A phenylalanine sits among the valines and lysines of a strand in peroxisomal membrane associated protein 20 (pmp20) from Schizosaccharomyces pombe. That strand and its surroundings are the target for a 96-residue minibinder. Every structure and outcome described here comes from computation rather than measurement.

Target: MVAVGSTLPKVTLWENKPEEVVEFPSQGKFIIVGVPGAFTPPCSSQVPGYIANEKQFAAKGISGIYVVAVNDVFVTKAWKKSFDGGEQSGVHFVADWNGEFTKAFDAGFDASGLLGPLRSKRYAAVVENGKVVKVFIENEVTDVDISSADKVLSSL

Starting binder: MRINIEVEITDPKTGQVYVYWFSVESPERLEELLKKLMQRIKKYGVDKIEVRVRADDPEKARELAELIVRIFKELGFTNIRVEIRGNEIRVTAEFE

In silico complex, binder last:
């Protein structure tokens, strides 16, 4: 279970292309959205809300939104492009291709029956000045409820 | 049944407030999650915890409140206070 008060794992993550490394801010507030897999129906129903509310999140002091999936960067990039406004969106689609970030963040589950041996639970985490201060964890990986953009935005 | 839960934790050293939000589908799942959560946050030296729950109706709210109190007692919390307003429950507790 993702721990409030913790700092983020020091694990390399990618976006856009294989040589492009993600740098999380050390100061300010940002959001990590953990999802079980790119292109799956529940994950694809959740993400449009974050894209549509970028300005509202920014008005609440959120400097960035990072959607993290245990997929490779080619998958996460294609997934971002599949959404209306996705390519122009400032939302980061982040690849945790080997699941090391997800495992170190204690957010993993065994998805061997469907997606693969390690995938991310569905969660949202608010990070402030390098520390996790709020966490929203879905009961089932297929649920999109408390980790939805609307619910997270209303908590800020 | 869907049980929406907010857990507020205050770090006594810094005054920093941390919040967990959960949704669970049974009292058994609530018990499992609360026990796991408390094991994870022990290292912060929490002096006060607040759990807010929304039930389907006032009768279920009373049942969930009793469950949360039992869990808190089993985990070693003291000064357990319960407030029920319709279908909403607030349980606060302290460490010694």
């Amino acid at each position: 279970m993702v721990a409030v008060g913790s700092t983020l794992p020091k694990v390399t993550l990618w976006e856009n292309k294989p040589e492009e490394v993600v740098e999380f801010p050390s100061q300010g507030k940002f959001i990590i959205v953990g999802v079980p897999g790119a292109f799956t129906p529940p994950c694809s129903s959740q993400v449009p809300g974050y894209i549509a509310n970028e300005k509202q999140f920014a008005a609440k002091g959120i400097s960035g939104i990072y959607v993290v999936a245990v997929n490779d960067v080619f998958v996460t990039k294609a997934w971002k492009k599949s959404f209306d406004g996705g390519e122009q969106s400032g939302v980061h689609f982040v690849a945790d291709w080997n699941g090391e970030f997800t495992k170190a963040f204690d957010a993993g589950f065994d998805a061997s029956g469907l997606l693969g041996p390690l995938r991310s639970k569905r969660y949202a985490a608010v990070v402030e000045n390098g520390k996790v201060v709020k966490v929203f964890i879905e009961n089932e990986v297929t649920d999109v409820d408390i980790s939805s953009a609307d619910k997270v935005l209303s908590s800020l | 049944m869907r049980i929406n839960i907010e857990v507020e934790i205050t770090d006594p050293k810094t005054g920093q407030v941390y919040v967990y939000w959960f949704s669970v589908e049974s009292p058994e799942r609530l018990e499992e999650l609360l026990k796991k959560l408390m094991q994870r946050i022990k290292k912060y030296g929490v002096d006060k915890i607040e759990v807010r729950v929304r039930a389907d109706d006032p009768e279920k709210a009373r049942e969930l409140a009793e469950l949360i109190v039992r869990i808190f007692k089993e985990l070693g919390f003291t000064n357990i206070r319960v407030e029920i307003r319709g279908n909403e429950i607030r349980v606060t507790a302290e460490f010694e």

Q: What happens when the starting binder takes the mutation Y18Q?

A: Predicted affinity decreases, so the start remains the current lead. Tyr18, on the binder's second strand, rests against the target's Val4, Gly5 and Val133. With glutamine, the binder cannot be placed reliably, which suggests that this nonpolar patch prefers a broad ring to a flexible amide.

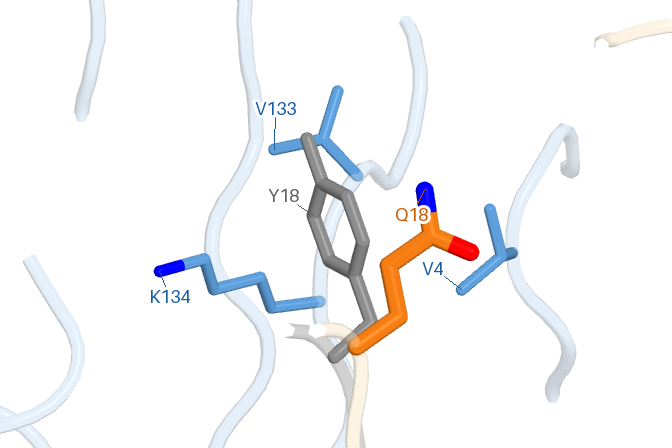
Y18Q near target Val4, Val133 and Lys134, with the old binder laid onto the new pose, the old side chain gray, the new one orange and target residues blue. These views use one predicted model apiece and draw its polar contacts as dashes; the discussion ignores those that don't recur across predictions.

Q: How do Q16E and E25D fare together?

A: They give a predicted gain and become the current lead. On the second strand, Gln16 only grazes target Val133, whereas Glu16 forms a salt bridge with target Lys131. In a binder loop, Glu25 lies near the like charge of target Asp143; the shorter Asp25 hydrogen-bonds to target Asn139, though it is close to another target acid, Glu140. Either mutation could be responsible.

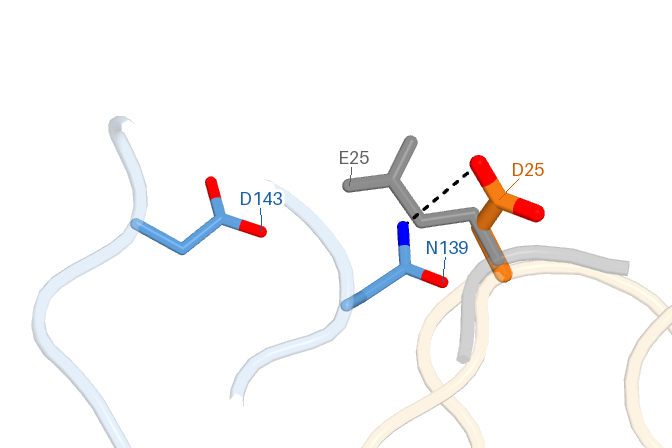
E25D beside target Asn139 and Asp143.

Q: What about W21H with R29L?

A: This step is predicted to be neutral and is not kept. On the second strand, His21 preserves the tryptophan's backbone hydrogen bonds to target Val135 and Ile137 and its contact with Phe136, but no longer reaches Ser155. On the first helix, Leu29 gives up the arginine's hydrogen bond to target Asn139 and salt bridge with Glu140. The lost contacts seem dispensable.

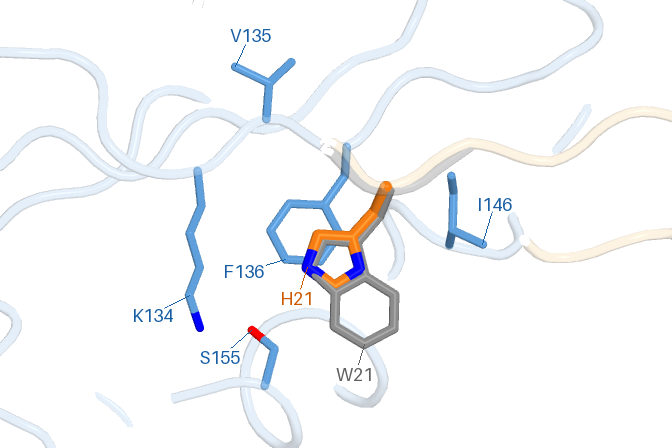
W21H with target Phe136, Ile146 and Ser155.

Q: What follows from E16Q and Y18E?

A: A large predicted loss follows, and the current lead stands. No dependable pose remains. Plausibly, the step both removes the salt bridge to target Lys131 and puts a charge where the binder's Tyr18 covered nonpolar surface.

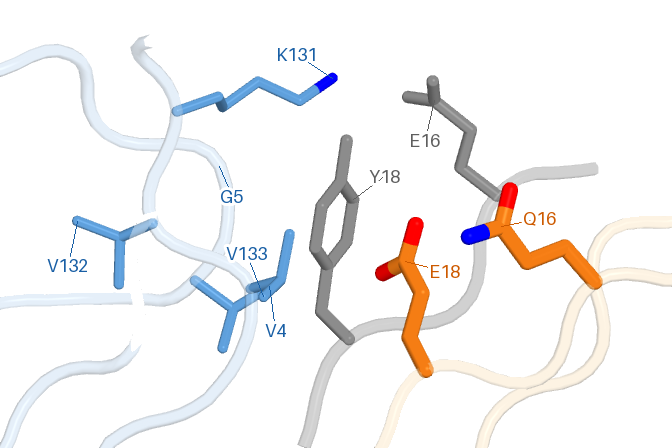
Y18E and E16Q with target Val4, Gly5, Lys131 and Val133.

Q: And if E16Q comes with Y20L?

A: The pair is predicted to be strongly deleterious and is dropped. In the current lead, Tyr20 on the second strand lies against target Ala3, Val4 and Val135 and hydrogen-bonds to the backbone of Val2 and Val4. Leucine has neither ring nor hydroxyl, but the variant's placement is uncertain, and this step cannot separate that cost from the loss of the binder's Glu16.

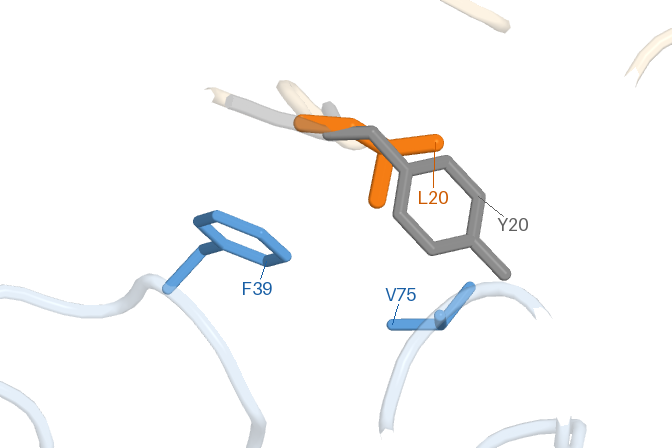
Y20L, with the old binder laid onto the new pose and target Phe39 and Val75 drawn.

Q: Where do W21F and K36E take the design?

A: Predicted affinity increases greatly, and both mutations carry forward. The binder's Phe21 keeps the backbone pairing and the contacts with target Phe136 and Ser155, and adds Lys134 and Ile146. Nearby, binder Ser23 gains a hydrogen bond to target Asp145. Helix position 36 touches target Met1 before and after. The smaller ring may fit more snugly, although the charge reversal could also contribute.

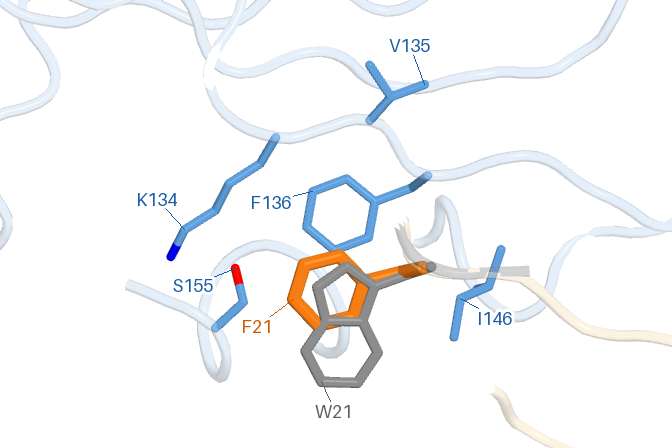
W21F among target Lys134, Phe136, Ile146 and Ser155.

Q: What is the effect of V19I plus R40W?

A: They are predicted to be harmless but no better, so the current lead stays. On the second strand, Ile19 retains the backbone hydrogen bonds to target Val133 and Val135 and adds contact with Lys134. On the helix, Trp40 trades the arginine's salt bridge with target Asp106 and contact with Met1 for contact with Ala3. These changes may cancel, or each may matter little.

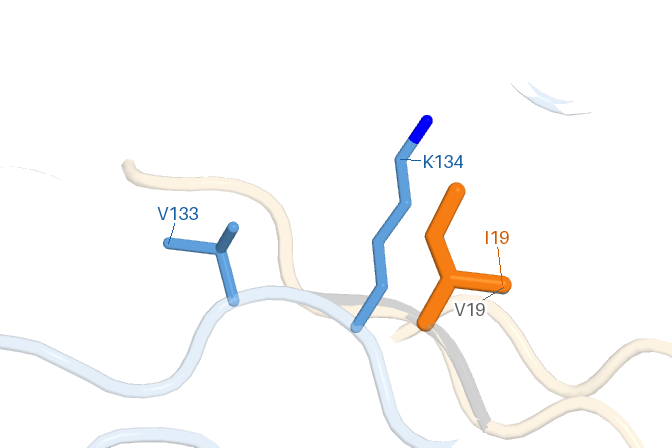
V19I next to target Val133 and Lys134.

Q: How does the binder respond to Y18D and E36K?

A: It scores far below the current lead, and neither mutation is kept. The ring that covered target Val4, Gly5 and Val133 becomes a short acid, the glutamate beside target Met1 reverts to lysine, and no clear pose emerges. Earlier leads dock with Lys36, so Asp18 is the likelier cause of the lost pose.

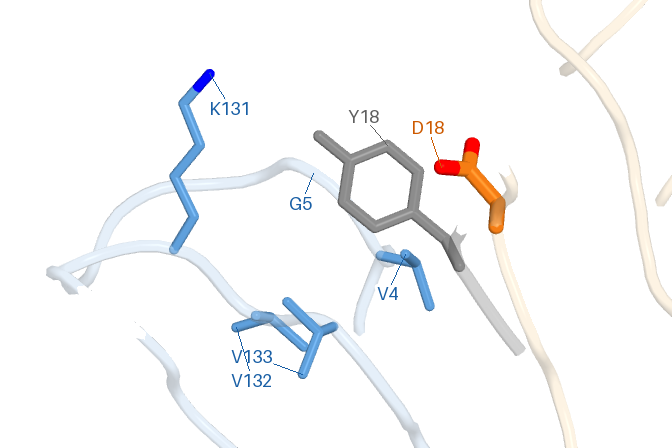
Y18D with target Val4, Gly5 and Val133.

Q: What does E16G do alone?

A: It is predicted to be very harmful and is set aside. Glycine cannot form the salt bridge to target Lys131, and the binder has no convincing placement. Because the start docks with Gln16, charge is probably only part of the explanation: glycine may also loosen the strand.

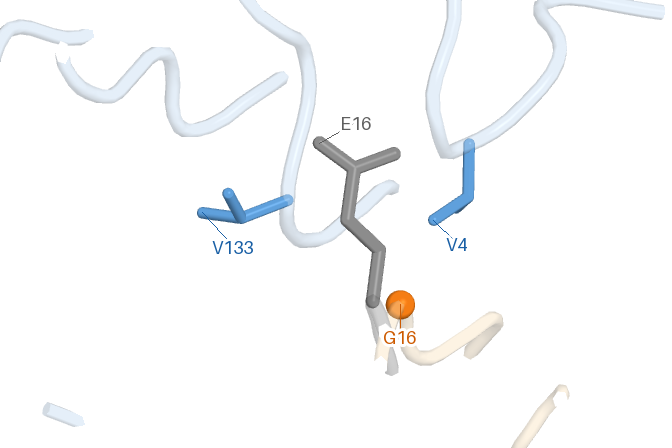
E16G near target Val4 and Val133, with the old binder laid onto the new pose.

Q: What if N4D accompanies E16Y?

A: The result is a predicted loss, leaving the current lead in place. The binder's Tyr16 finds no lasting contact to replace the salt bridge. On the first strand, Asn4 only brushes target Asp145, and Asp4 brings a like charge near it. Binder Phe21 also loses touch with target Lys134 and Ile146. Both mutations may contribute by worsening the charge match.

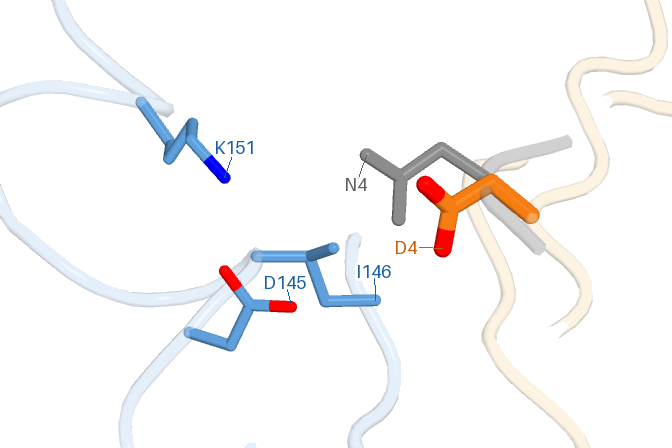
N4D near target Asp145, Ile146 and Lys151.

Q: How about N4Y with Y44R?

A: This step is predicted to be beneficial and becomes the current lead. The binder's Tyr4 reaches further than asparagine, hydrogen-bonding to target Asp145 and lying against it and Ile146. On the helix, Tyr44 has no stable contact in the preceding lead, whereas Arg44 hydrogen-bonds to the backbone of target Val4. The credit cannot be divided between them.

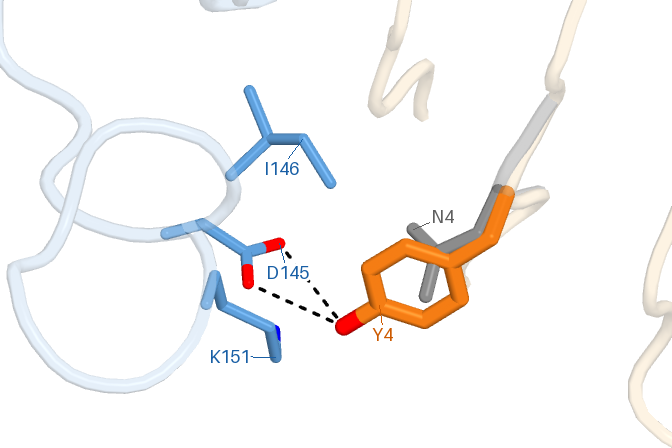
N4Y near target Asp145, Ile146 and Lys151.

Q: What does Y20L do by itself?

A: Predicted affinity decreases sharply, so the tyrosine stays. The binder's Tyr20 touches target Met1, Val4 and Val135 and hydrogen-bonds to the Val4 backbone; leucine keeps only the packing against Val4. The salt bridge from binder Arg40 to target Asp106 also disappears. A nonpolar side chain alone seems insufficient here, with the ring's reach, the hydroxyl or both being needed.

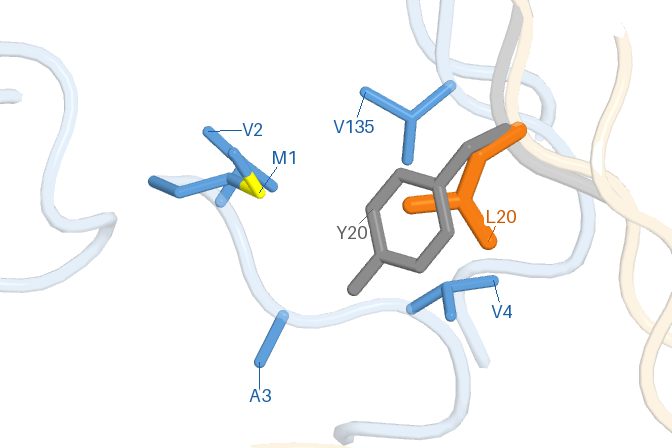
Y20L with target Met1, Val4 and Val135.

Q: What comes of V17M and R29L?

A: The variant scores about level with the current lead and is not adopted. Position 17, on the second strand, hardly meets target Val133 with either side chain. Binder Leu29 loses the arginine's hydrogen bonds to target Asn139, again at no evident cost, though a new hydrogen bond from binder Tyr4 to target Lys151 may compensate.

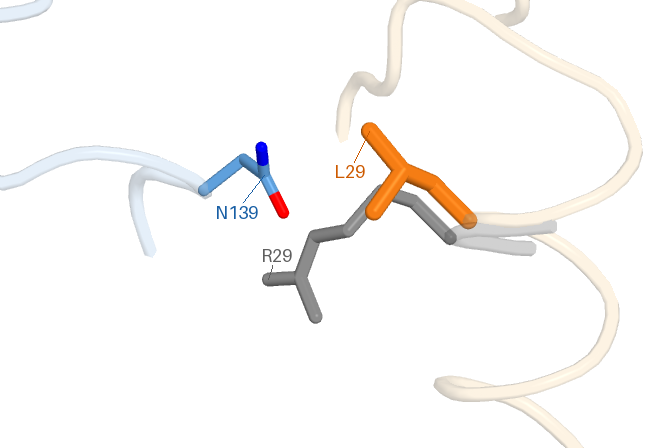
R29L beside target Asn139.

Q: How do Y4D and S23I compare with the current lead?

A: They are predicted to be neutral, and the lead is unchanged. The binder's Asp4 loses the tyrosine's contacts with target Asp145 and Ile146. On the second strand, Ile23 gives up hydrogen bonds to the target's Asn139 backbone and Asp145, but packs against both residues and Ile146. The larger isoleucine may cover surface that the tyrosine vacates.

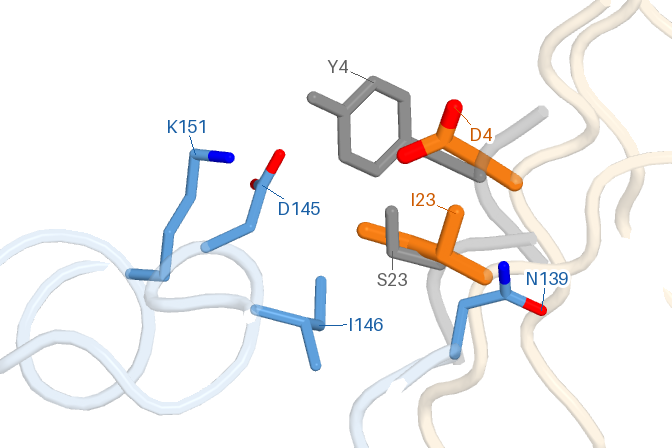
S23I and Y4D with target Asn139, Asp145, Ile146 and Lys151.

The best design overall carries N4Y, Q16E, W21F, E25D, K36E and Y44R. It shows a large predicted gain over the start, and its interface is modelled with confidence.

Final binder: MRIYIEVEITDPKTGEVYVYFFSVDSPERLEELLKELMQRIKKRGVDKIEVRVRADDPEKARELAELIVRIFKELGFTNIRVEIRGNEIRVTAEFE

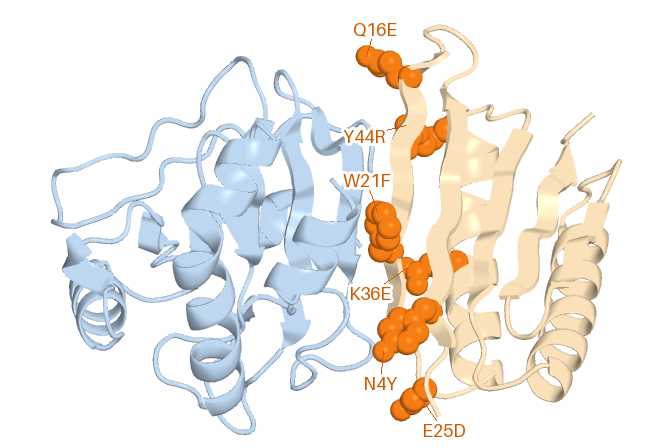
The whole final complex, with the target pale blue, the binder pale orange and side chains that differ from the start as orange spheres.

The predictions favor a binder whose strand pairs with the target's, through backbone hydrogen bonds from binder positions 19, 21 and 23 to target Val133, Val135, Ile137 and Asn139. Along that strand they favor a run of aromatic rings: Tyr18 and Tyr20 around target Val4, Phe21 against target Phe136 and Ile146, and the untested Phe22 by target Met1 and Ile137. Single mutations support both tyrosines, while the evidence for Phe21 is shared with binder Glu36.

Beside this core, the predictions favor glutamate at binder position 16, facing target Lys131. Binder Tyr4 and Arg44 are predicted to help as a pair, and positions 17, 19, 23, 29 and 40 appear more forgiving in the combinations tried. The choices to avoid are an amide or acid at position 18, leucine at position 20, and glycine at position 16.